# Designing a minibinder against a bacterial aldolase

The target is 2,4-dihydroxyhept-2-ene-1,7-dioic acid aldolase from Pseudomonadales, or possibly one domain of it. The binding site is a mostly helical surface rich in arginine, lysine and histidine.

Target sequence: MRPRRKPVQPRARRCASKEASLKASPEHGSEFLTLAANTTVVTENPSRLINRLCKHWGHKFPVRHDEREGEIQLGIGHCRLAVVEAGLEVSVAGESAEQLQQLQQVVADHLKRMASDEILDFSWRP

Starting 65-residue minibinder: QDEDDLEVVILDMVEYFARQLGVRSAAGKRRIRRAVVRILRRYLPLPPGEMARYVRENFPFYFRL

Predicted starting complex, target first:
């Protein structure tokens, strides 16, 4: 039986349960400080953007998604997408300011690619 | 679903060729898209899901970005 075309990865849930607001970690474990940023993107079709982005990255990274949510364990951090009333809520979290800036840029660029003719605006906030 | 699978493949191929050719404009990428779609339909006339799978399996270098 062939795997279906959904790019859902078995391990995405394990990483996705971590809250982006956690800023400190114990010195004794392998946990690290995380930095987070969020944006609400006005879009006519948030579910389509979730699907396209997760299908794109599901071939390379652990991904879980459905019509309303997406979670991606990128090598440099974590990305979560959710359908909200205003469109699409995008959350990224990384271990350093440089990784967070990289995540913001990479995620925004890919969403713009997946949006085709629709113009997306990103206003990142903590 | 199969249409979205193929659309992602096409979008990734367009980005690959745009970078190789130094094309940054929307108009230039639309020209590349038309060429990509024409070549796929002419030389790989498969249903959308099968076309997407074939390209991913045989030309993985398009999908490294």
């Amino acid at each position: 039986m062939r795997p279906r075309r959904k790019p859902v990865q078995p391990r995405a849930r394990r990483c996705a349960s971590k809250e982006a607001s956690l800023k400190a970690s114990p010195e004794h474990g392998s946990e690290f400080l995380t930095l987070a940023a969020n944006t609400t993107v006005v879009t006519e079709n948030p579910s389509r953007l979730i699907n396209r982005l997760c299908k794109h990255w599901g071939h390379k990274f652990p991904v879980r998604h459905d019509e309303r949510e997406g979670e991606i364990q990128l090598g440099i951090g974590h990305c979560r997408l959710a359908v909200v009333e205003a469109g699409l809520e995008v959350s990224v979290a990384g271990e350093s300011a440089e990784q967070l800036q990289q995540l913001q840029q990479v995620v925004a660029d890919h969403l713009k690619r997946m949006a085709s003719d629709e113009i997306l605006d990103f206003s990142w906030r903590p | 679903q199969d249409e979205d699978d193929l659309e992602v493949v096409i979008l990734d191929m367009v980005e690959y060729f745009a970078r190789q050719l130094g094309v940054r404009s929307a108009a230039g990428k639309r020209r590349i898209r038309r060429a990509v779609v024409r070549i796929l339909r002419r030389y790989l006339p498969l249903p959308p899901g099968e076309m997407a799978r074939y390209v991913r399996e045989n030309f993985p270098f398009y999908f490294r970005l």

All structures and binding outcomes here are computed predictions, and experiments might show something different. Each step makes one or more replacements in the running best, initially the starting binder.

## Step 1: D12T/E15D/L65I

Q: I need a binder at least as good as the running best. Does D12T/E15D/L65I clear that bar?

A: No, it is predicted to fall short. In the starting binder, Asp12 hydrogen-bonds to target His56 and forms a salt bridge with target Arg113. Binder Glu15 rests against that arginine, and the backbone of binder Leu65 bonds to that histidine. The variant cannot be placed reliably, and no single replacement can be blamed.

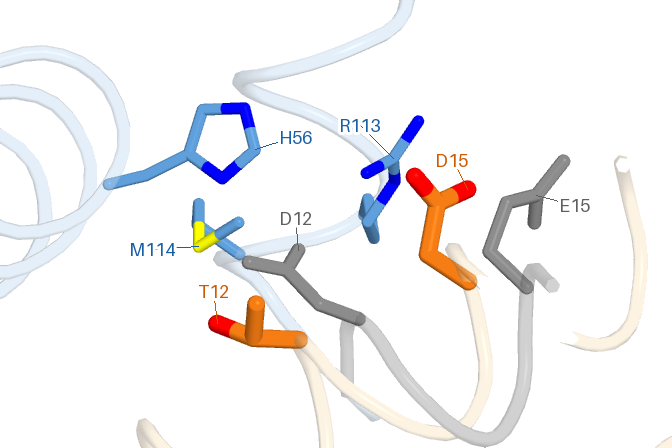
D12T and E15D are laid onto the earlier pose, with old side chains gray, new ones orange, and target His56, Arg113 and Met114 blue. Dashes in these pictures mark polar contacts in a single prediction; the text goes by what most predictions agree on, which may be fewer bonds.

## Step 2: E15D

Q: How does E15D alone affect the thermodynamic favourability of binding?

A: Predicted favourability goes down. Aspartate keeps the charge of binder Glu15 but is one carbon shorter. In this design's pose it may reach target Arg113 less easily, though there is no dependable structure to confirm that.

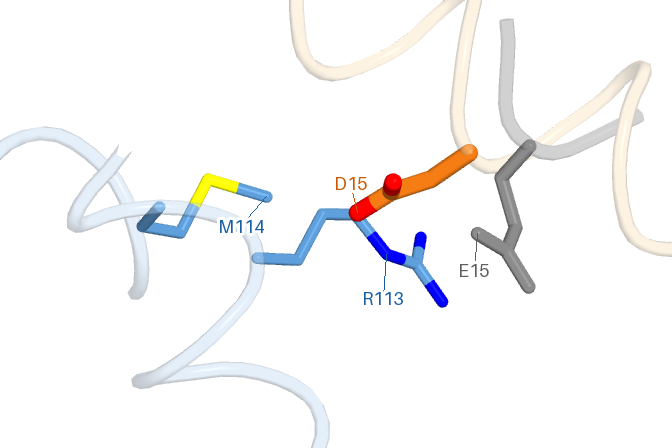
E15D is overlaid on the earlier pose beside target Arg113 and Met114.

## Step 3: D5E/D12T/R64S

Q: Does D5E/D12T/R64S favour binding or disfavour it?

A: It favours predicted binding and becomes the running best. Binder Glu5 still lies against target Lys55, but trades the salt bridge there for a hydrogen bond to target His59, plausibly through its longer reach. Binder Thr12 only grazes target His56 and Met114, and binder Ser64 loses a backbone hydrogen bond to target Lys60.

The binder also shifts: its Leu65 gains a backbone bond to target His110, and its Asp4 loses a salt bridge with target Arg52. The credit belongs to the three replacements as a set.

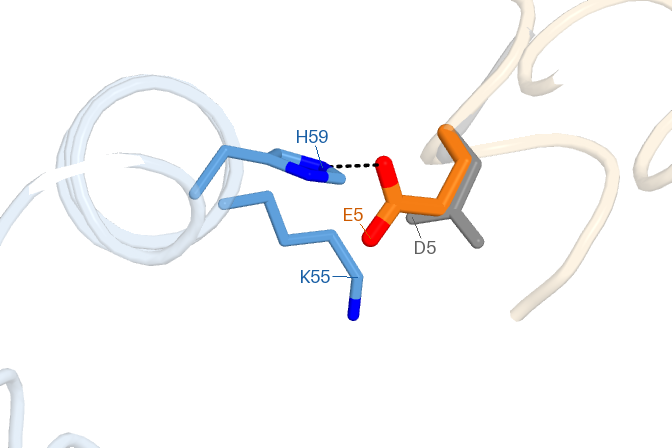
D5E is shown near target Lys55 and His59, with the old binder laid onto the new pose.

## Step 4: Q1A/V8R/L11D

Q: Does Q1A/V8R/L11D strengthen the binder's hold on the target?

A: No, predicted binding gets much weaker, with no reliable pose. Binder Gln1 only brushes target Lys55, but binder Val8 and Leu11 both sit against target Arg52 and Met114. Putting charges into this hydrophobic pair is the likeliest cause.

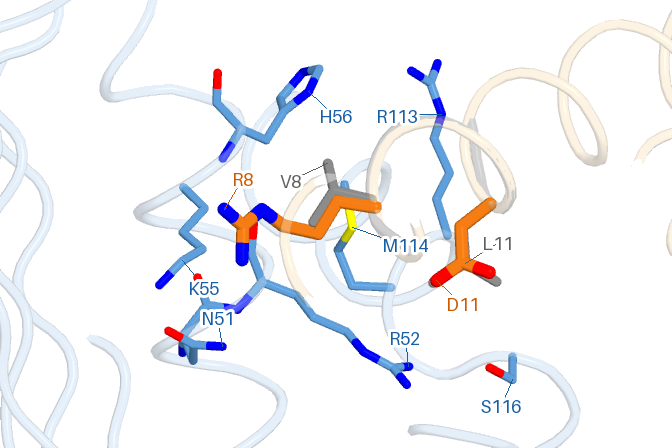
V8R and L11D are overlaid on the earlier pose among target residues including Arg52, His56 and Met114.

## Step 5: E15D/V36I

Q: Is E15D/V36I at least as good as the running best?

A: No, it is predicted to fall far short. Binder Glu15 leans on target Arg113, while binder Val36, in the second helix, has no lasting target contact. The variant's placement is uncertain, and the contacts do not explain so large a drop.

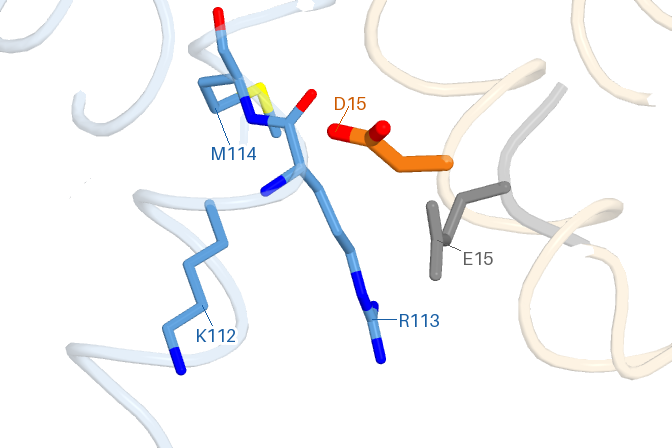
E15D is laid onto the earlier pose near target Lys112, Arg113 and Met114.

## Step 6: R33K/L65I

Q: What does R33K/L65I do to the favourability of binding?

A: Computed favourability drops sharply, and no clear pose emerges. Binder Arg33 makes no steady target contact, and binder Leu65 bonds to target His110 through its backbone. Both replacements are conservative, and the contacts offer no clear explanation.

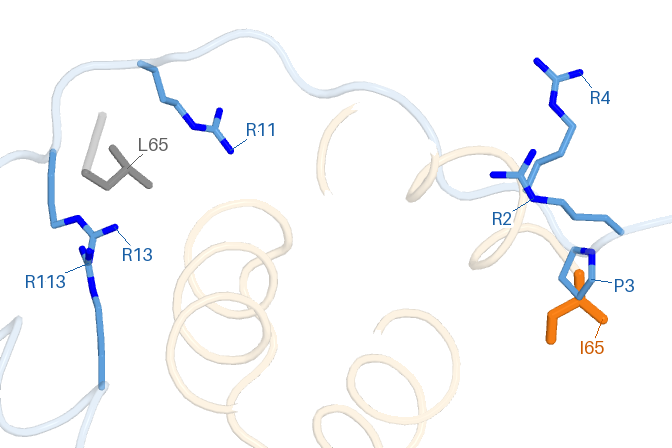
L65I is overlaid on the earlier pose, with target residues including Arg2, Arg4 and Arg113.

## Step 7: Y62A

Q: Is binding favoured or disfavoured by Y62A?

A: It is predicted to be favoured, and the variant becomes the running best. Neither tyrosine nor alanine at this binder loop position touches the target consistently, but the pose shifts. Afterwards, binder Leu65 nestles against target Phe61 and Val106, with backbone bonds to target His56 and His110. Removing the bulky ring may help indirectly by letting the binder's tail settle differently.

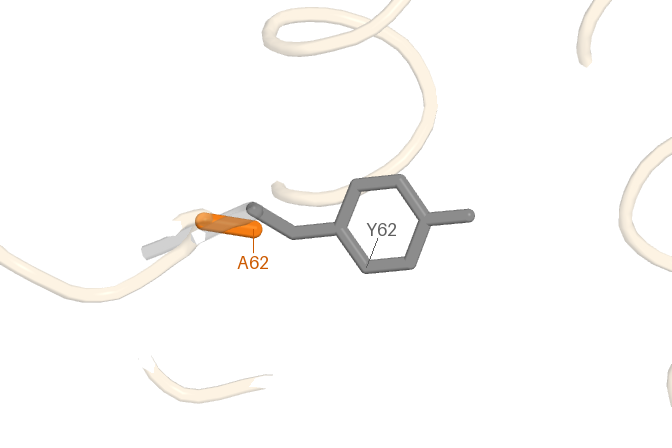
Y62A is shown with no target residue close enough to draw.

## Step 8: D4E/E15D/R56D

Q: Does D4E/E15D/R56D tighten the binder's grip?

A: No, the modelled grip is far weaker, and the new contacts are uncertain. In the running best, binder Asp4 hydrogen-bonds to target Asn51 and pairs with target Lys55. Binder Glu15 meets target Arg113, and binder Arg56 lies against target His59 and hydrogen-bonds to it. The charge reversal is the most drastic change, but any of the three could contribute.

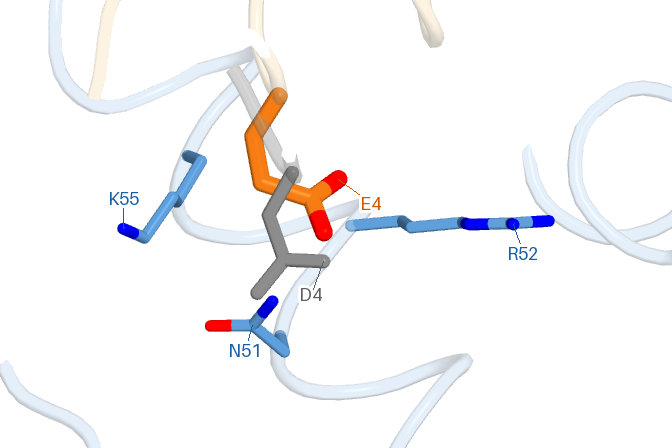
D4E is shown with target Asn51, Arg52 and Lys55.

## Step 9: E15Q/L65E

Q: Does E15Q/L65E meet the bar set by the running best?

A: No, it is predicted to miss by a wide margin, with no trustworthy pose. Glutamine removes the binder's negative charge beside target Arg113, while glutamate adds one where leucine meets the nonpolar target residues Phe61 and Val106. Either mismatch could account for the loss.

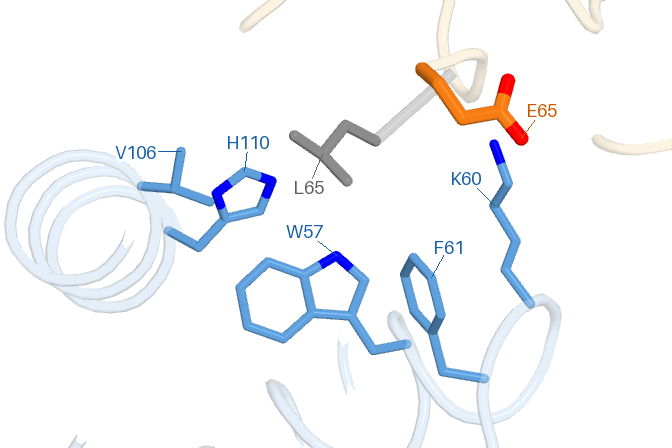
L65E is laid onto the earlier pose near target Trp57, Lys60, Phe61, Val106 and His110.

## Step 10: D4P/F63G/L65Y

Q: How does the favourability of binding respond to D4P/F63G/L65Y?

A: It falls steeply in the prediction, leaving the pose in doubt. Proline cannot reproduce the polar bonds of binder Asp4, and tyrosine may be too large for the space binder Leu65 occupies. Binder Phe63 only skims target His56 and Lys60, but glycine could loosen the tail. These effects cannot be separated here.

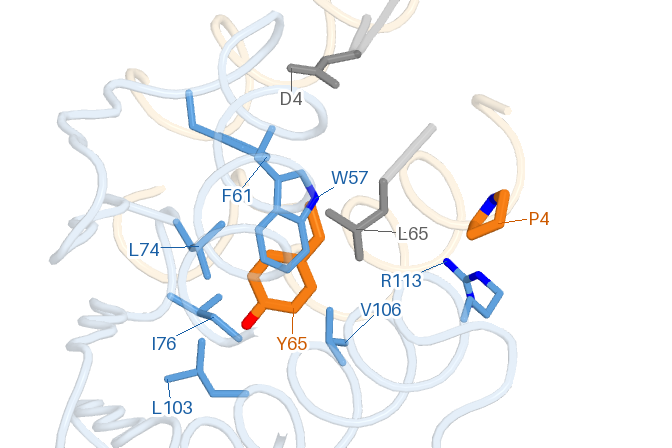
L65Y and D4P are shown with target residues including Trp57, Phe61 and Val106.

## Step 11: L65Q

Q: Does L65Q work for binding or against it?

A: It works strongly against predicted binding, and no settled pose is found. Glutamine could in principle keep the backbone bonds to target His56 and His110. The loss therefore suggests that a polar side chain is poorly suited to the surface around target Phe61 and Val106.

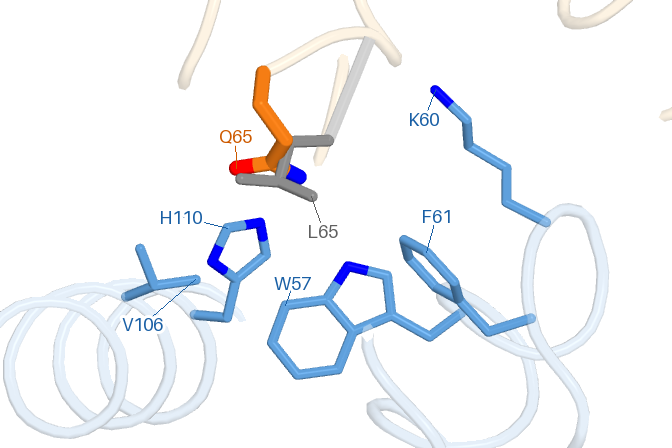
L65Q is overlaid on the earlier pose beside target Trp57, Lys60, Phe61, Val106 and His110.

## Step 12: T12W

Q: Does T12W make the binder hold on more strongly?

A: No, its hold is expected to be much weaker. Binder Thr12 lightly touches target His56, Arg113 and Met114, whereas the variant has no convincing placement. Light contact need not mean spare room, and tryptophan's double ring probably crowds these neighbours.

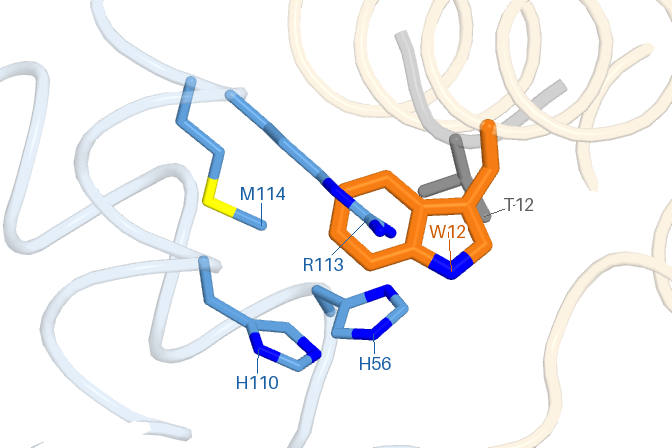
T12W is shown among target His56, His110, Arg113 and Met114.

## Step 13: R56N

Q: Does R56N at least match the running best?

A: No, it is predicted to fall well below it, with no reliable pose. Binder Arg56 reaches from the third helix to pack against and hydrogen-bond with target His59. Asparagine can also form hydrogen bonds, but is probably too short to do so here.

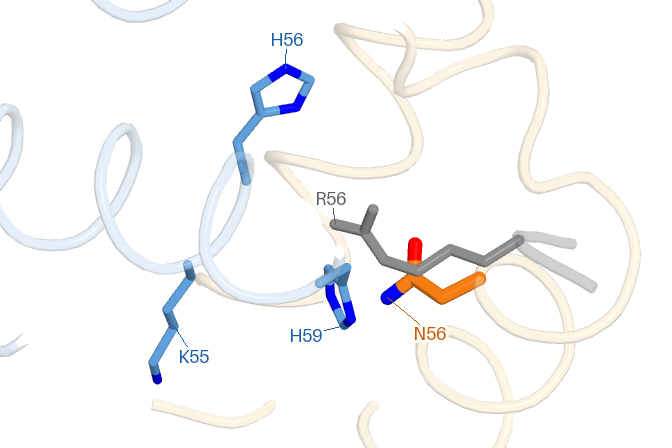
R56N is shown with target Lys55, His56 and His59.

## Step 14: E7Q/R19K

Q: How is the thermodynamic favourability of binding affected by E7Q/R19K?

A: Predicted favourability goes down greatly, and the binder's position becomes uncertain. Binder Glu7 forms a salt bridge with target Arg52 that neutral glutamine cannot keep, while binder Arg19 just reaches target Asp109. Losing the bridge is a plausible cause, although the shorter lysine may also matter.

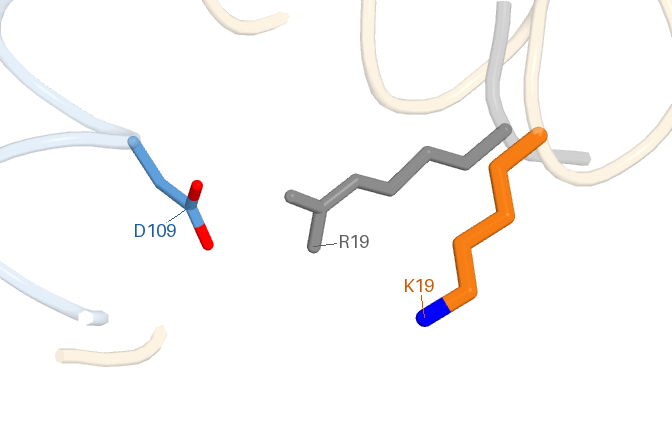
R19K is shown beside target Asp109.

## Step 15: E15D/L65I

Q: Does E15D/L65I favour binding or disfavour it?

A: It strongly favours predicted binding and becomes the running best. Binder Asp15 keeps the packing against target Arg113 and adds a salt bridge to it. Binder Ile65 retains both backbone bonds, though it no longer packs against target Phe61 and Val106. Binder Val8 also gains contact with target Met114.

Both replacements appear in earlier losing variants, and E15D loses alone in the starting design. The intervening replacements and pose shifts may have created a geometry that suits them, or they may work best as a pair.

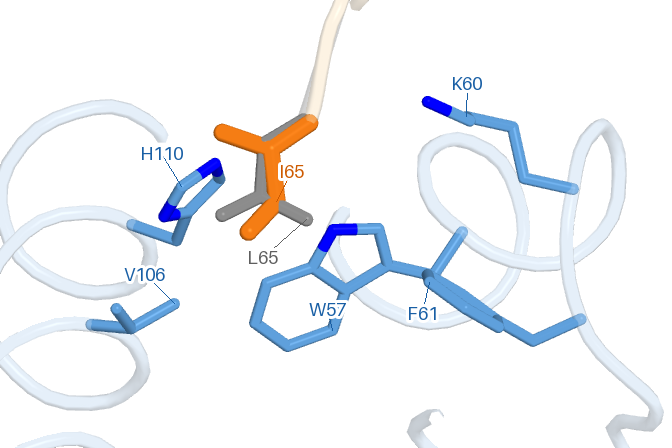
L65I is shown with target Trp57, Lys60, Phe61, Val106 and His110.

## Step 16: D4L

Q: Does D4L strengthen the binder's hold on the target?

A: No, computed binding gets far weaker, with no dependable pose. Leucine can supply neither the hydrogen bond from binder Asp4 to target Asn51 nor its salt bridge with target Lys55, which suggests that these polar contacts matter.

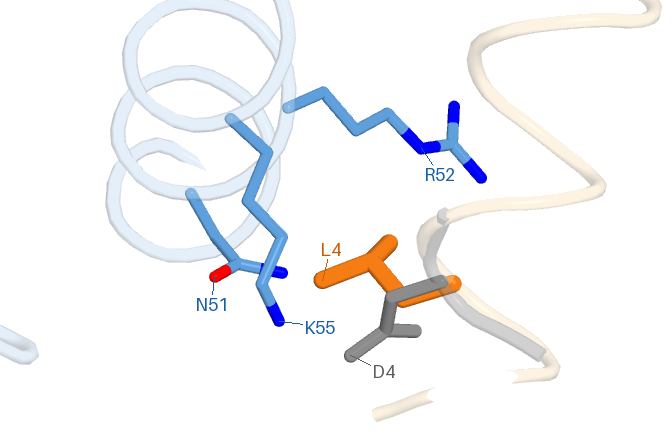
D4L is laid onto the earlier pose near target Asn51, Arg52 and Lys55.

## The overall best design

The best design comes from step 15 and carries D5E/D12T/E15D/Y62A/R64S/L65I. It is predicted to bind far better than the start, with a confidently modelled interface.

Final sequence: QDEDELEVVILTMVDYFARQLGVRSAAGKRRIRRAVVRILRRYLPLPPGEMARYVRENFPFAFSI

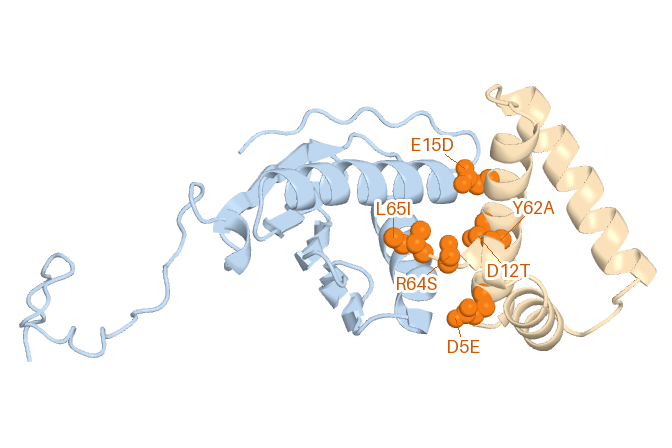
The final complex shows the target in pale blue and the binder in pale orange, with side chains that differ from the start as orange spheres.

## What this target wants from a binder

The predictions favour a first helix with acidic side chains around a hydrophobic pair. Binder Asp4, Glu7 and Asp15 form salt bridges with target Lys55, Arg52 and Arg113 respectively, and binder Glu5 hydrogen-bonds to target His59. Binder Val8 and Leu11 cover target Arg52 and Met114, with the small binder Thr12 alongside.

Binder arginines complete the modelled interface: Arg56 engages target His59, while Arg19 and Arg30 pair with target Asp109 and Asp117. The binder's tail attaches through backbone bonds, from Ser64 to target Lys60 and from Ile65 to target His56 and His110. It fares best with a small residue at position 62 and an aliphatic one at 65.

Single replacements argue against leucine at binder position 4, great bulk at 12, a short side chain at 56 and a polar one at 65. Grouped replacements suggest, less firmly, avoiding charges at 8 and 11 and keeping those at 7 and 15. The predicted value of subtle swaps at 15 and 65 depends on the rest of the binder, so they are worth retesting after the pose changes.